Substitutions in a minibinder against a helix-turn-helix transcriptional regulator

The target was a helix-turn-helix transcriptional regulator from Actinomycetes.

Target sequence: MFRLSTRHRAAQARRTMTGDARPLRADARRNRARILEAAETVLARDGTSASMRAVAHEARVGLGTIYRHFPDQEALYHAVIVEGVLRLLAEAETLPADAGEAFFGFLGRVVAGARRRRTPADLLTAAGADPKAGTAEAARGMRNVIERLLLAAQESGAVRSDVRMPELLALLSAACLAAERDQWSDDLRGRALGLLFDGLRPRR

Starting binder, 80 residues: QKRFISENEFLYYLFQYIQIEDLLELIRDEDASEEEKAEARRRLRSLVRSLKAFAASNFDFDEFRAFLKEVKKEFAEEFV

Predicted complex (target, then binder):
Amino acid sequence: MFRLSTRHRAAQARRTMTGDARPLRADARRNRARILEAAETVLARDGTSASMRAVAHEARVGLGTIYRHFPDQEALYHAVIVEGVLRLLAEAETLPADAGEAFFGFLGRVVAGARRRRTPADLLTAAGADPKAGTAEAARGMRNVIERLLLAAQESGAVRSDVRMPELLALLSAACLAAERDQWSDDLRGRALGLLFDGLRPRR
Amino acid sequence: QKRFISENEFLYYLFQYIQIEDLLELIRDEDASEEEKAEARRRLRSLVRSLKAFAASNFDFDEFRAFLKEVKKEFAEEFV
């Protein structure tokens, strides 16, 4: 636990900094964030050849520290992917003011996949170490963001009023799967989404 | 042999997860008509079947398997 004090005492700092009294929760959150950042880097660099040892090296932590946070490689990469989705959701708070631009821009980001953005560790990792909790949170967040954006875009006239969440989710689900299975290039993805998005606009 | 899930595969799973949860909510809704519940059950069976086939061919994801197990347990008659 960290406390801000008006008294500047070396004894207090010495106790918390000697390793005998190190604040466990703050250190654990910082280590988790470093491990996830390192894992994302290693995965992007090495693909399926990525290893827990390579992640430990990149994060500058011991291999034992990695295993304390993530019992195996699958758990680590699941957490990397969940973290990426949570970051996408955090970006939804900074979308353009225009409702149509916000809606179509966000959906395009979802199908293109998450990009690494710096996010304060306390905002993302405060949910804890449980990957199951992260996935449920990601699902609720994604549903809520998409529904809010859809309603706002329909109210503004950017999206047709007869589109509802079930068909929108079905289309997004299909696009994500197709983009992966057919290995869509950026150009193909952009053109394909353009056609789908045209179908969501009001008819003429 | 199983492989790691990609981000787009995870997003597909996430959207299936959302749709299944919405259908379960509808099935449990006391105000929903029996016709609405029957249609929701048909859609649930289709989605779970598709997701099961996807999982069997692509990845071993403990959370996904646990989720499917809970859905099948609650609606065992739907998956005979």
């Amino acid at each position: 636990m960290f406390r801000l004090s008006t008294r500047h005492r070396a004894a207090q700092a010495r106790r918390t900094m000697t390793g005998d009294a190190r604040p466990l929760r703050a250190d654990a959150r910082r280590n988790r964030a470093r491990i996830l950042e390192a894992a994302e880097t290693v995965l992007a660099r090495d693909g399926t050849s990525a290893s827990m040892r390579a992640v430990a090296h990149e994060a500058r932590v011991g291999l034992g520290t990695i295993y304390r946070h993530f019992p195996d490689q699958e758990a680590l990469y699941h957490a990397v992917i969940v973290e990426g989705v949570l970051r996408l959701l955090a970006e939804a708070e900074t979308l353009p003011a225009d409702a149509g631009e916000a809606f179509f821009g966000f959906l395009g980001r979802v199908v293109a996949g998450a990009r690494r953005r710096r996010t304060p560790a306390d905002l993302l990792t405060a949910a804890g170490a449980d990957p199951k909790a992260g996935t449920a949170e990601a699902a609720r967040g994604m549903r809520n963001v998409i529904e809010r954006l859809l309603l706002a875009a329909q109210e503004s006239g950017a999206v047709r009023s007869d589109v509802r969440m079930p068909e929108l989710l079905a289309l997004l689900s299909a696009a994500c799967l197709a983009a992966e299975r057919d290995q869509w290039s950026d150009d193909l993805r952009g053109r394909a989404l353009g056609l789908l998005f045209d179908g969501l606009r009001p008819r003429r | 042999q199983k492989r790691f899930i990609s981000e787009n595969e995870f997003l597909y799973y996430l959207f299936q997860y959302i749709q299944i949860e919405d259908l379960l909510e509808l099935i449990r809704d006391e105000d929903a008509s029996e016709e609405e519940k029957a249609e929701a059950r048909r859609r649930l069976r289709s989605l779970v079947r598709s997701l099961k086939a996807f999982a069997a061919s692509n990845f071993d994801f403990d959370e996904f398997r646990a989720f499917l197990k809970e859905v099948k347990k609650e609606f065992a008659e739907e998956f005979v």

All structures and binding effects below were computed, and none was measured in an experiment.

With E9Q+L11W, predicted binding was essentially unchanged. Both positions lay in the binder's first helix. Gln9 replaced a like-charge pairing with target Glu180 by a hydrogen bond. Leu11 had rested on target Val110 and Cys176, and tryptophan also reached Val85, Leu88 and Met142. Binder Glu7 lost its hold on target Ala114, however, which may have offset those gains. The starting design remained the incumbent, the best so far.

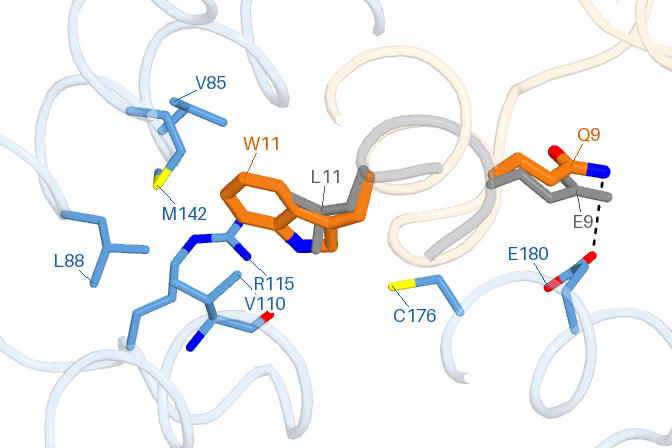
L11W and E9Q near target Val85, Val110, Met142, Cys176 and Glu180, with old side chains gray, new ones orange and target residues blue. The close-ups each come from a single predicted structure, whose polar contacts are dashed; the discussion ignores those that don't recur across predictions.

F15K+F61W+E63R made the modelled interaction much weaker, and no reliable bound structure emerged. Binder Phe15 had sat among target Val110, Met142, Ile146, Leu169, Leu172, Ser173 and Cys176, a mostly greasy site where a lysine charge would probably be costly. Binder Phe61 had leaned on target His78, and binder Glu63 had hydrogen-bonded to His78 and Thr135, so any of the substitutions could have contributed.

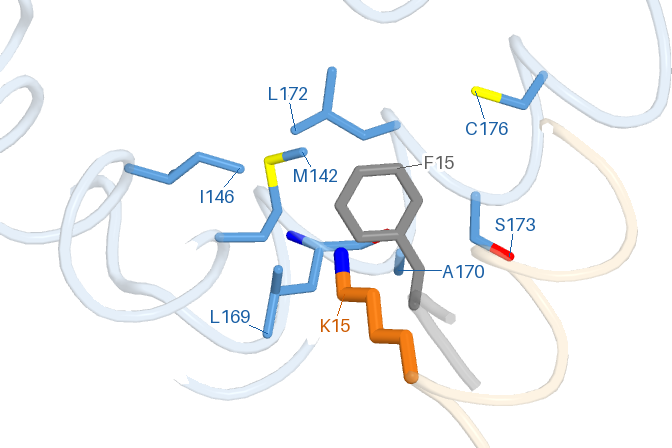
F15K laid onto the earlier design's pose, among target Met142, Ile146, Leu169, Leu172 and Cys176.

Computed binding went up with S6T+E7Y+D62E. In the loop before the binder's first helix, Thr6 kept serine's hydrogen bond to target Glu180 and added packing against it. Glu7 had bonded to the backbone of target Ala114, whereas Tyr7 bonded to that of Val110 and still lay against Gly113. Binder residue 62 only grazed target Glu74 in either form. Positions 6 and 7 seemed the likelier sources of the gain, and all three substitutions were carried forward in the new incumbent.

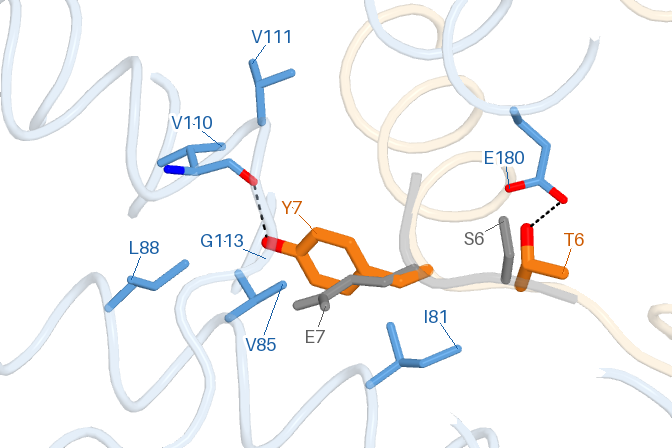
E7Y and S6T with target Ile81, Val110, Gly113 and Glu180.

Q19E+L26I made no real difference to predicted binding and was not kept. Binder Gln19 had touched target Leu169, and glutamate gave that contact up. Binder residue 26 had no lasting contact with the target as leucine or isoleucine. The Leu169 contact from position 19 therefore looked dispensable.

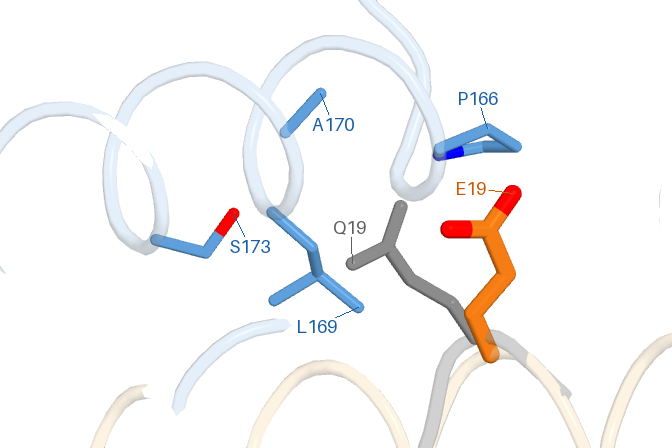
Q19E beside target Pro166, Leu169, Ala170 and Ser173.

Computed binding fell sharply with E9R+F15A, which yielded no dependable model of the complex. Arginine at binder position 9 could in principle complement target Glu180. Alanine at 15, though, removed the ring that had covered target Ile146, Leu169, Leu172, Ser173 and Cys176. An emptied hydrophobic site was a plausible cause, although the two substitutions were not separated.

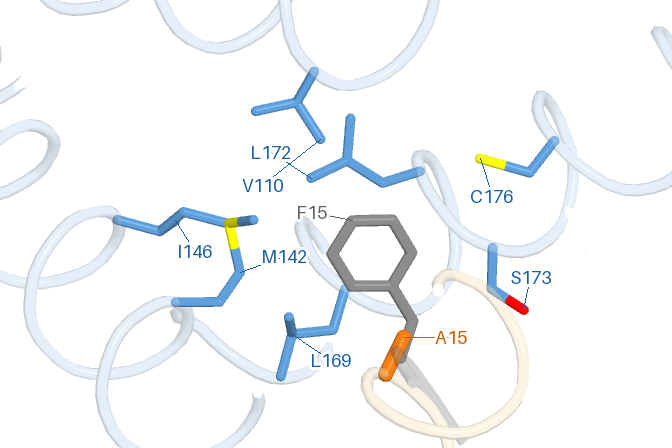
F15A superimposed on the earlier pose, with target Ile146, Leu169, Leu172 and Cys176.

L11R+Y13F was expected to hurt badly, and its placement on the target was uncertain. Binder Tyr13 had only brushed target Thr135, so losing its hydroxyl seemed minor. More probably the trouble came from putting a charge where binder Leu11 had met the nonpolar side chains of target Val110 and Cys176.

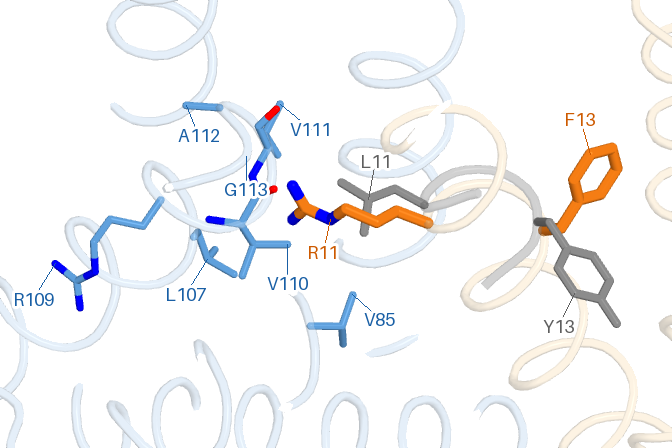
L11R and Y13F overlaid on the earlier pose, near target Val85, Val110 and Gly113.

For L14Q+D22E, predicted binding was greatly reduced. Binder Leu14 had packed against target Ala138, Ala139 and Met142. Glutamine hydrogen-bonded to the backbone of Thr135 and Ala139 but lost Met142, apparently a poor exchange on this nonpolar surface. Near the other end of the helix, Glu22 still touched target Arg143, but the salt bridge that Asp22 had made passed to binder Glu25.

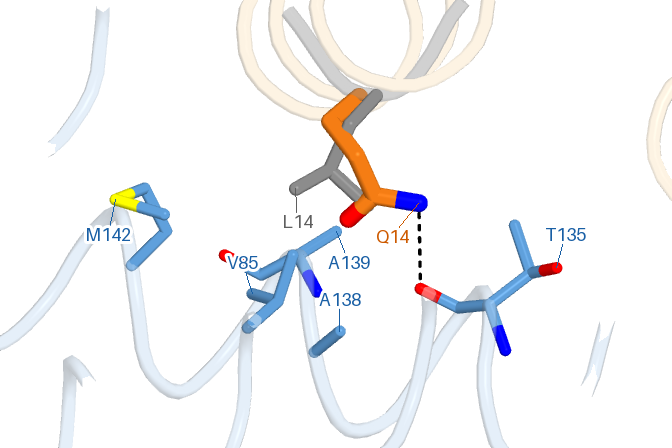
L14Q against target Thr135, Ala138, Ala139 and Met142.

The modelled interaction got weaker with T6S+I18L+Q19E. Binder Ser6 kept the hydrogen bond to target Glu180 without threonine's packing, and Glu19 again left target Leu169. Binder Ile18 had contacted target Ala139, Met142, Arg143 and Leu169, and leucine lost Met142 despite gaining a backbone hydrogen bond to Arg143. Since Q19E had been tolerated earlier, suspicion fell on positions 6 and 18.

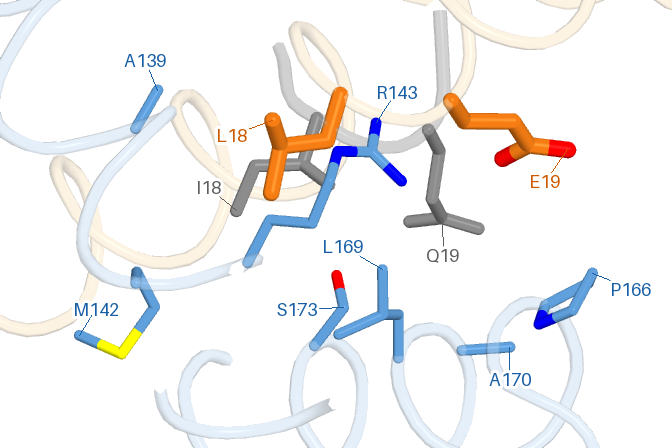
I18L and Q19E with target Ala139, Met142, Arg143 and Leu169.

E9R+L14F lowered computed binding by a wide margin. The contacts did not explain this. Binder Arg9 formed a salt bridge with target Glu180, and Phe14 kept leucine's partners while adding target Val85 and Thr135. The ring may have been too bulky, or arginine may have carried a hidden cost, since both mutants containing it fared badly.

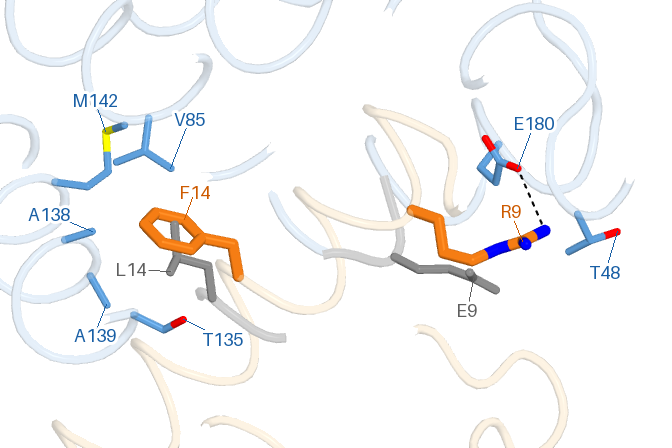
L14F and E9R with target Val85, Thr135, Ala138, Met142 and Glu180.

Predicted binding was improved by D22E+F61L. The longer Glu22 retained aspartate's salt bridge and packing with target Arg143, although it came near the like charge of target Glu147. Binder Glu25 also paired with Arg143. In the loop before the binder's third helix, Leu61 largely withdrew from target His78, while binder Phe59 gained contact with target Glu74 and binder Phe4 with target Leu43. Neither substitution could be credited alone, and both joined the incumbent. The result also suggested that L14Q had been the main problem in L14Q+D22E.

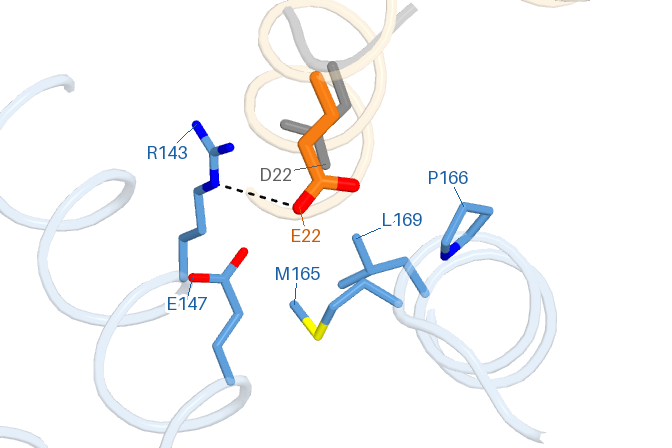
D22E with target Arg143, Glu147, Met165 and Leu169.

L14I+K52R+E74A was expected to hurt. Binder positions 52 and 74 stayed clear of the target, and Ile14 met the same target residues as leucine: Ala138, Ala139 and Met142. At target Glu74, a salt bridge from binder Lys2 appeared and the packing from binder Phe59 disappeared. These contacts gave no clear explanation, though isoleucine's branching close to the backbone may have suited the site or the helix less well.

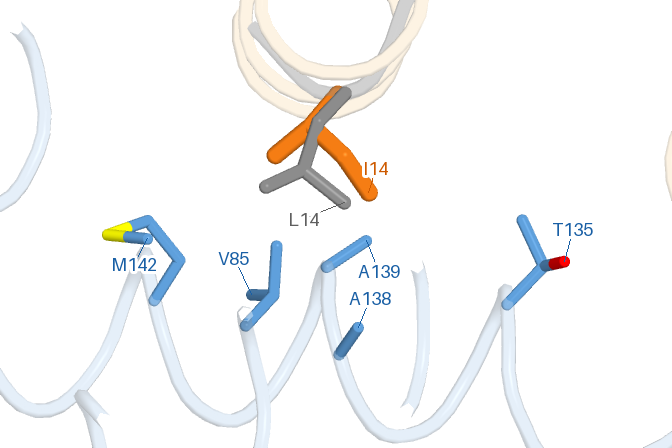
L14I beside target Ala138, Ala139 and Met142.

With L11F+E22R+R43V, the modelled interaction became far weaker and no trustworthy binding arrangement was found. Arginine at binder position 22 replaced the acidic partner of target Arg143 with a like charge, a likely penalty. Phe11 put a ring where leucine had met target Val110 and Cys176, but the larger tryptophan had been tolerated there, so size alone was an unlikely cause. Binder Arg43 had only skimmed target Pro166.

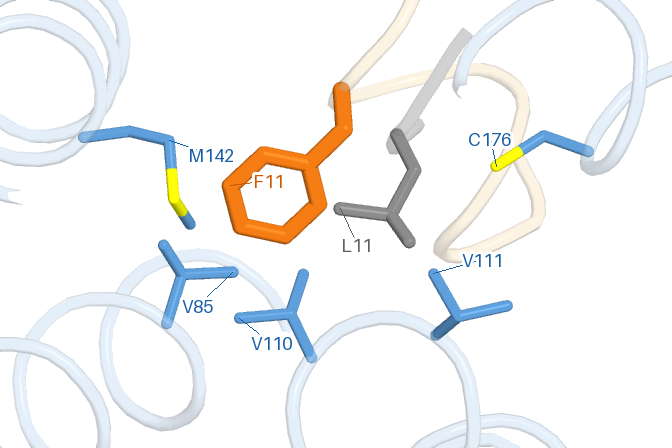
L11F placed on the earlier pose, near target Val85, Val110, Met142 and Cys176.

Computed binding went down for I18L+A66K. Binder residue 66 was away from the interface before and after. Leu18 once more lost target Met142, while binder Leu14 slipped off target Ala138 and binder Glu22 stopped packing on target Arg143. The repeated loss suggested that isoleucine's shape fitted position 18 better, although I18L was never tried alone.

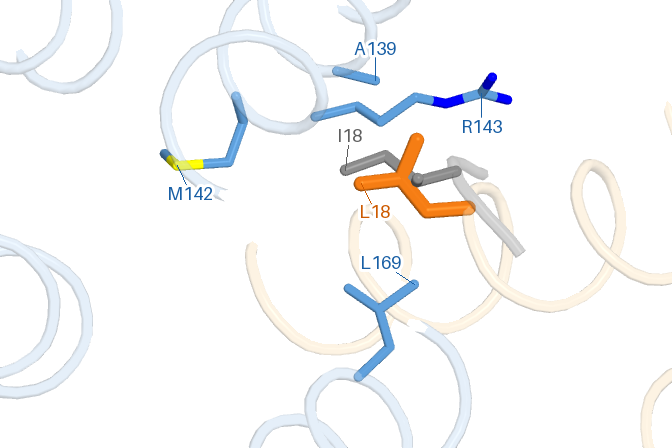
I18L with target Ala139, Met142, Arg143 and Leu169.

L11Y+E22F reduced predicted binding. Binder Tyr11 added target Val85, Gly113 and Met142 to leucine's contacts, but binder Tyr7 lost its hydrogen bond to target Val110 and binder Leu14 lost Met142. Phe22 spread over target Arg143, Met165, Pro166 and Leu169 at the price of the salt bridge. The extra nonpolar contact apparently did not repay these losses.

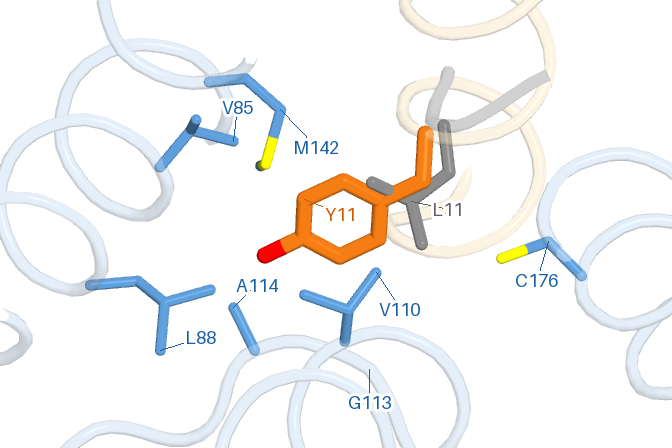
L11Y among target Val85, Val110, Gly113, Met142 and Cys176.

F4M+E25K also weakened the modelled interaction. In the binder's opening loop, Phe4 had lain across target Leu43, Gln73 and Tyr77, and methionine kept only Tyr77. Binder Lys25 turned a salt bridge with target Arg143 into a meeting of positive charges. Either change could reasonably have accounted for the drop.

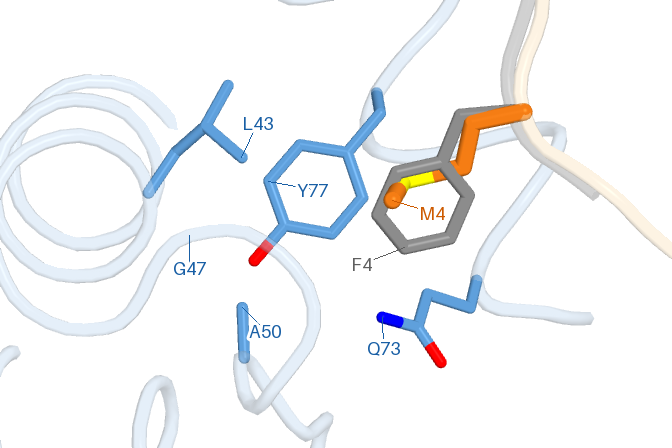
F4M near target Leu43, Gln73 and Tyr77.

T6Q+L11V+F15H brought a steep fall in computed binding, with no credible docked structure. On the binder, glutamine replaced the threonine bonded to target Glu180, and valine shortened the side chain reaching target Val110 and Cys176. Histidine put a smaller, more polar ring against target Leu169 and Leu172. Every mutant lacking Phe15 had failed in this way, which pointed to its importance, though each carried other substitutions.

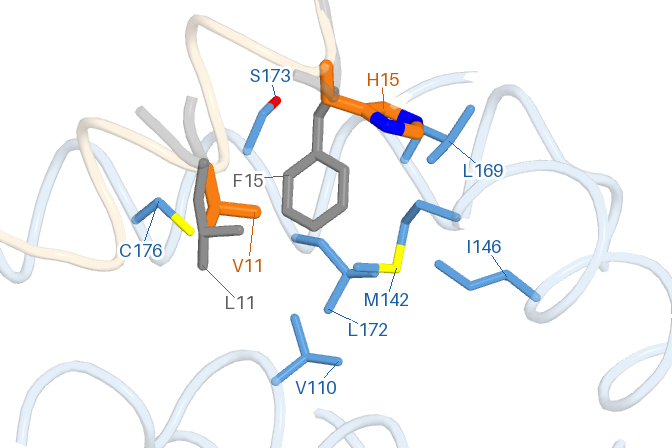
F15H and L11V mapped onto the earlier pose, with target Val110, Leu169, Leu172 and Cys176.

Y7I+L11Y left predicted binding about level, so the incumbent stayed. Binder Ile7 gave up tyrosine's contacts with target Ile81 and Val110 and lay on Gly113 and Arg115. Binder Tyr11 left target Cys176, but reached Val85, Gly113 and Met142 and bonded to the backbone of Ala114. A ring at 11 may have compensated for the one removed at 7, a turn away on the helix.

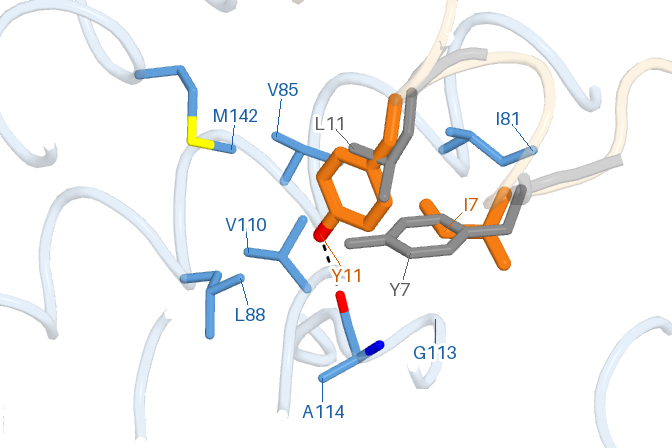
L11Y and Y7I with target Ile81, Val85, Val110, Gly113, Ala114 and Met142.

Y7Q+L14I+E63T was expected to hurt severely. Binder Gln7 made only glancing contacts, losing tyrosine's packing and its hydrogen bond to target Val110. Binder Thr63 touched target Pro131 and Lys132 but lacked glutamate's hydrogen bonds to His78 and Thr135. Ile14 kept leucine's partners. The drop exceeded that of the earlier L14I mutant, suggesting added costs at position 7, position 63 or both.

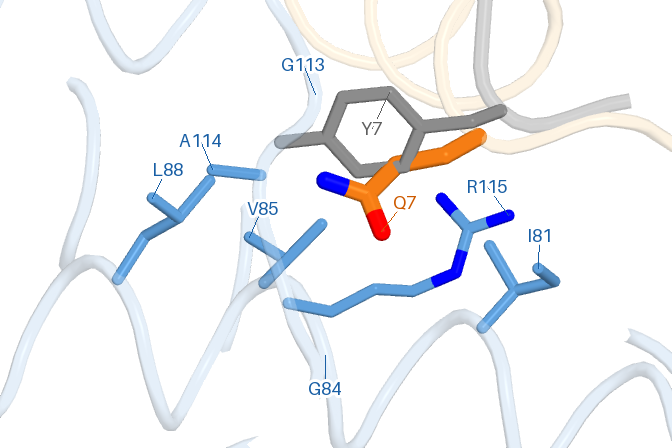
Y7Q near target Ile81, Gly84, Leu88, Gly113 and Ala114.

The best design overall was the incumbent carrying S6T+E7Y+D22E+F61L+D62E. Its predicted binding was greatly improved over the start, and its interface was modelled with confidence.

Final binder: QKRFITYNEFLYYLFQYIQIEELLELIRDEDASEEEKAEARRRLRSLVRSLKAFAASNFDLEEFRAFLKEVKKEFAEEFV

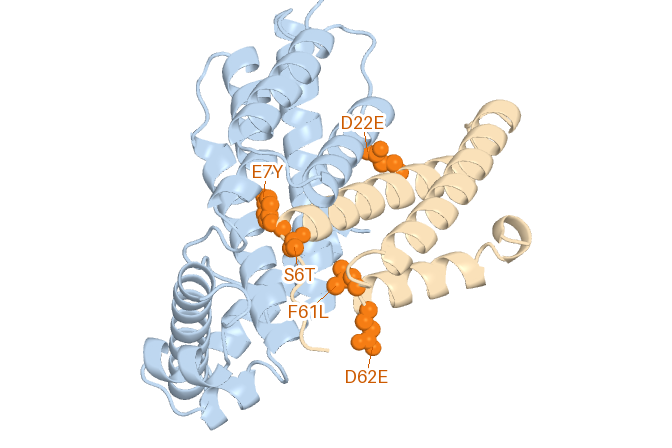
The final complex, with the target pale blue, the binder pale orange and side chains that differ from the start as orange spheres.

Bearing in mind that substitutions always came in groups, the predictions favored a hydrophobic face on the binder's first helix. They preferred Phe15 against target Leu169, Leu172 and Cys176, Leu14 against Ala138, Ala139 and Met142, and Ile18 against Met142 and its neighbors. Binder Phe10, on target Ile81, Val82 and Val85, and binder Tyr12, on target Ser173 and Leu177, extended that face but were never varied. Leucine sufficed at binder position 11, where tryptophan or tyrosine was tolerated in some combinations without a net gain.

Around that core, the models favored binder Phe4 on target Tyr77, Thr6 at target Glu180 and Tyr7 bonded to the backbone of target Val110. They also favored acidic binder residues at 22 and 25 facing target Arg143, and binder Glu63 bonded to target His78 and Thr135. They argued against charge at binder positions 11 and 15, a small or polar residue at 15, glutamine or a changed shape at 14, leucine at 18, and positive charges beside target Arg143. Added contacts alone were a poor guide to predicted binding.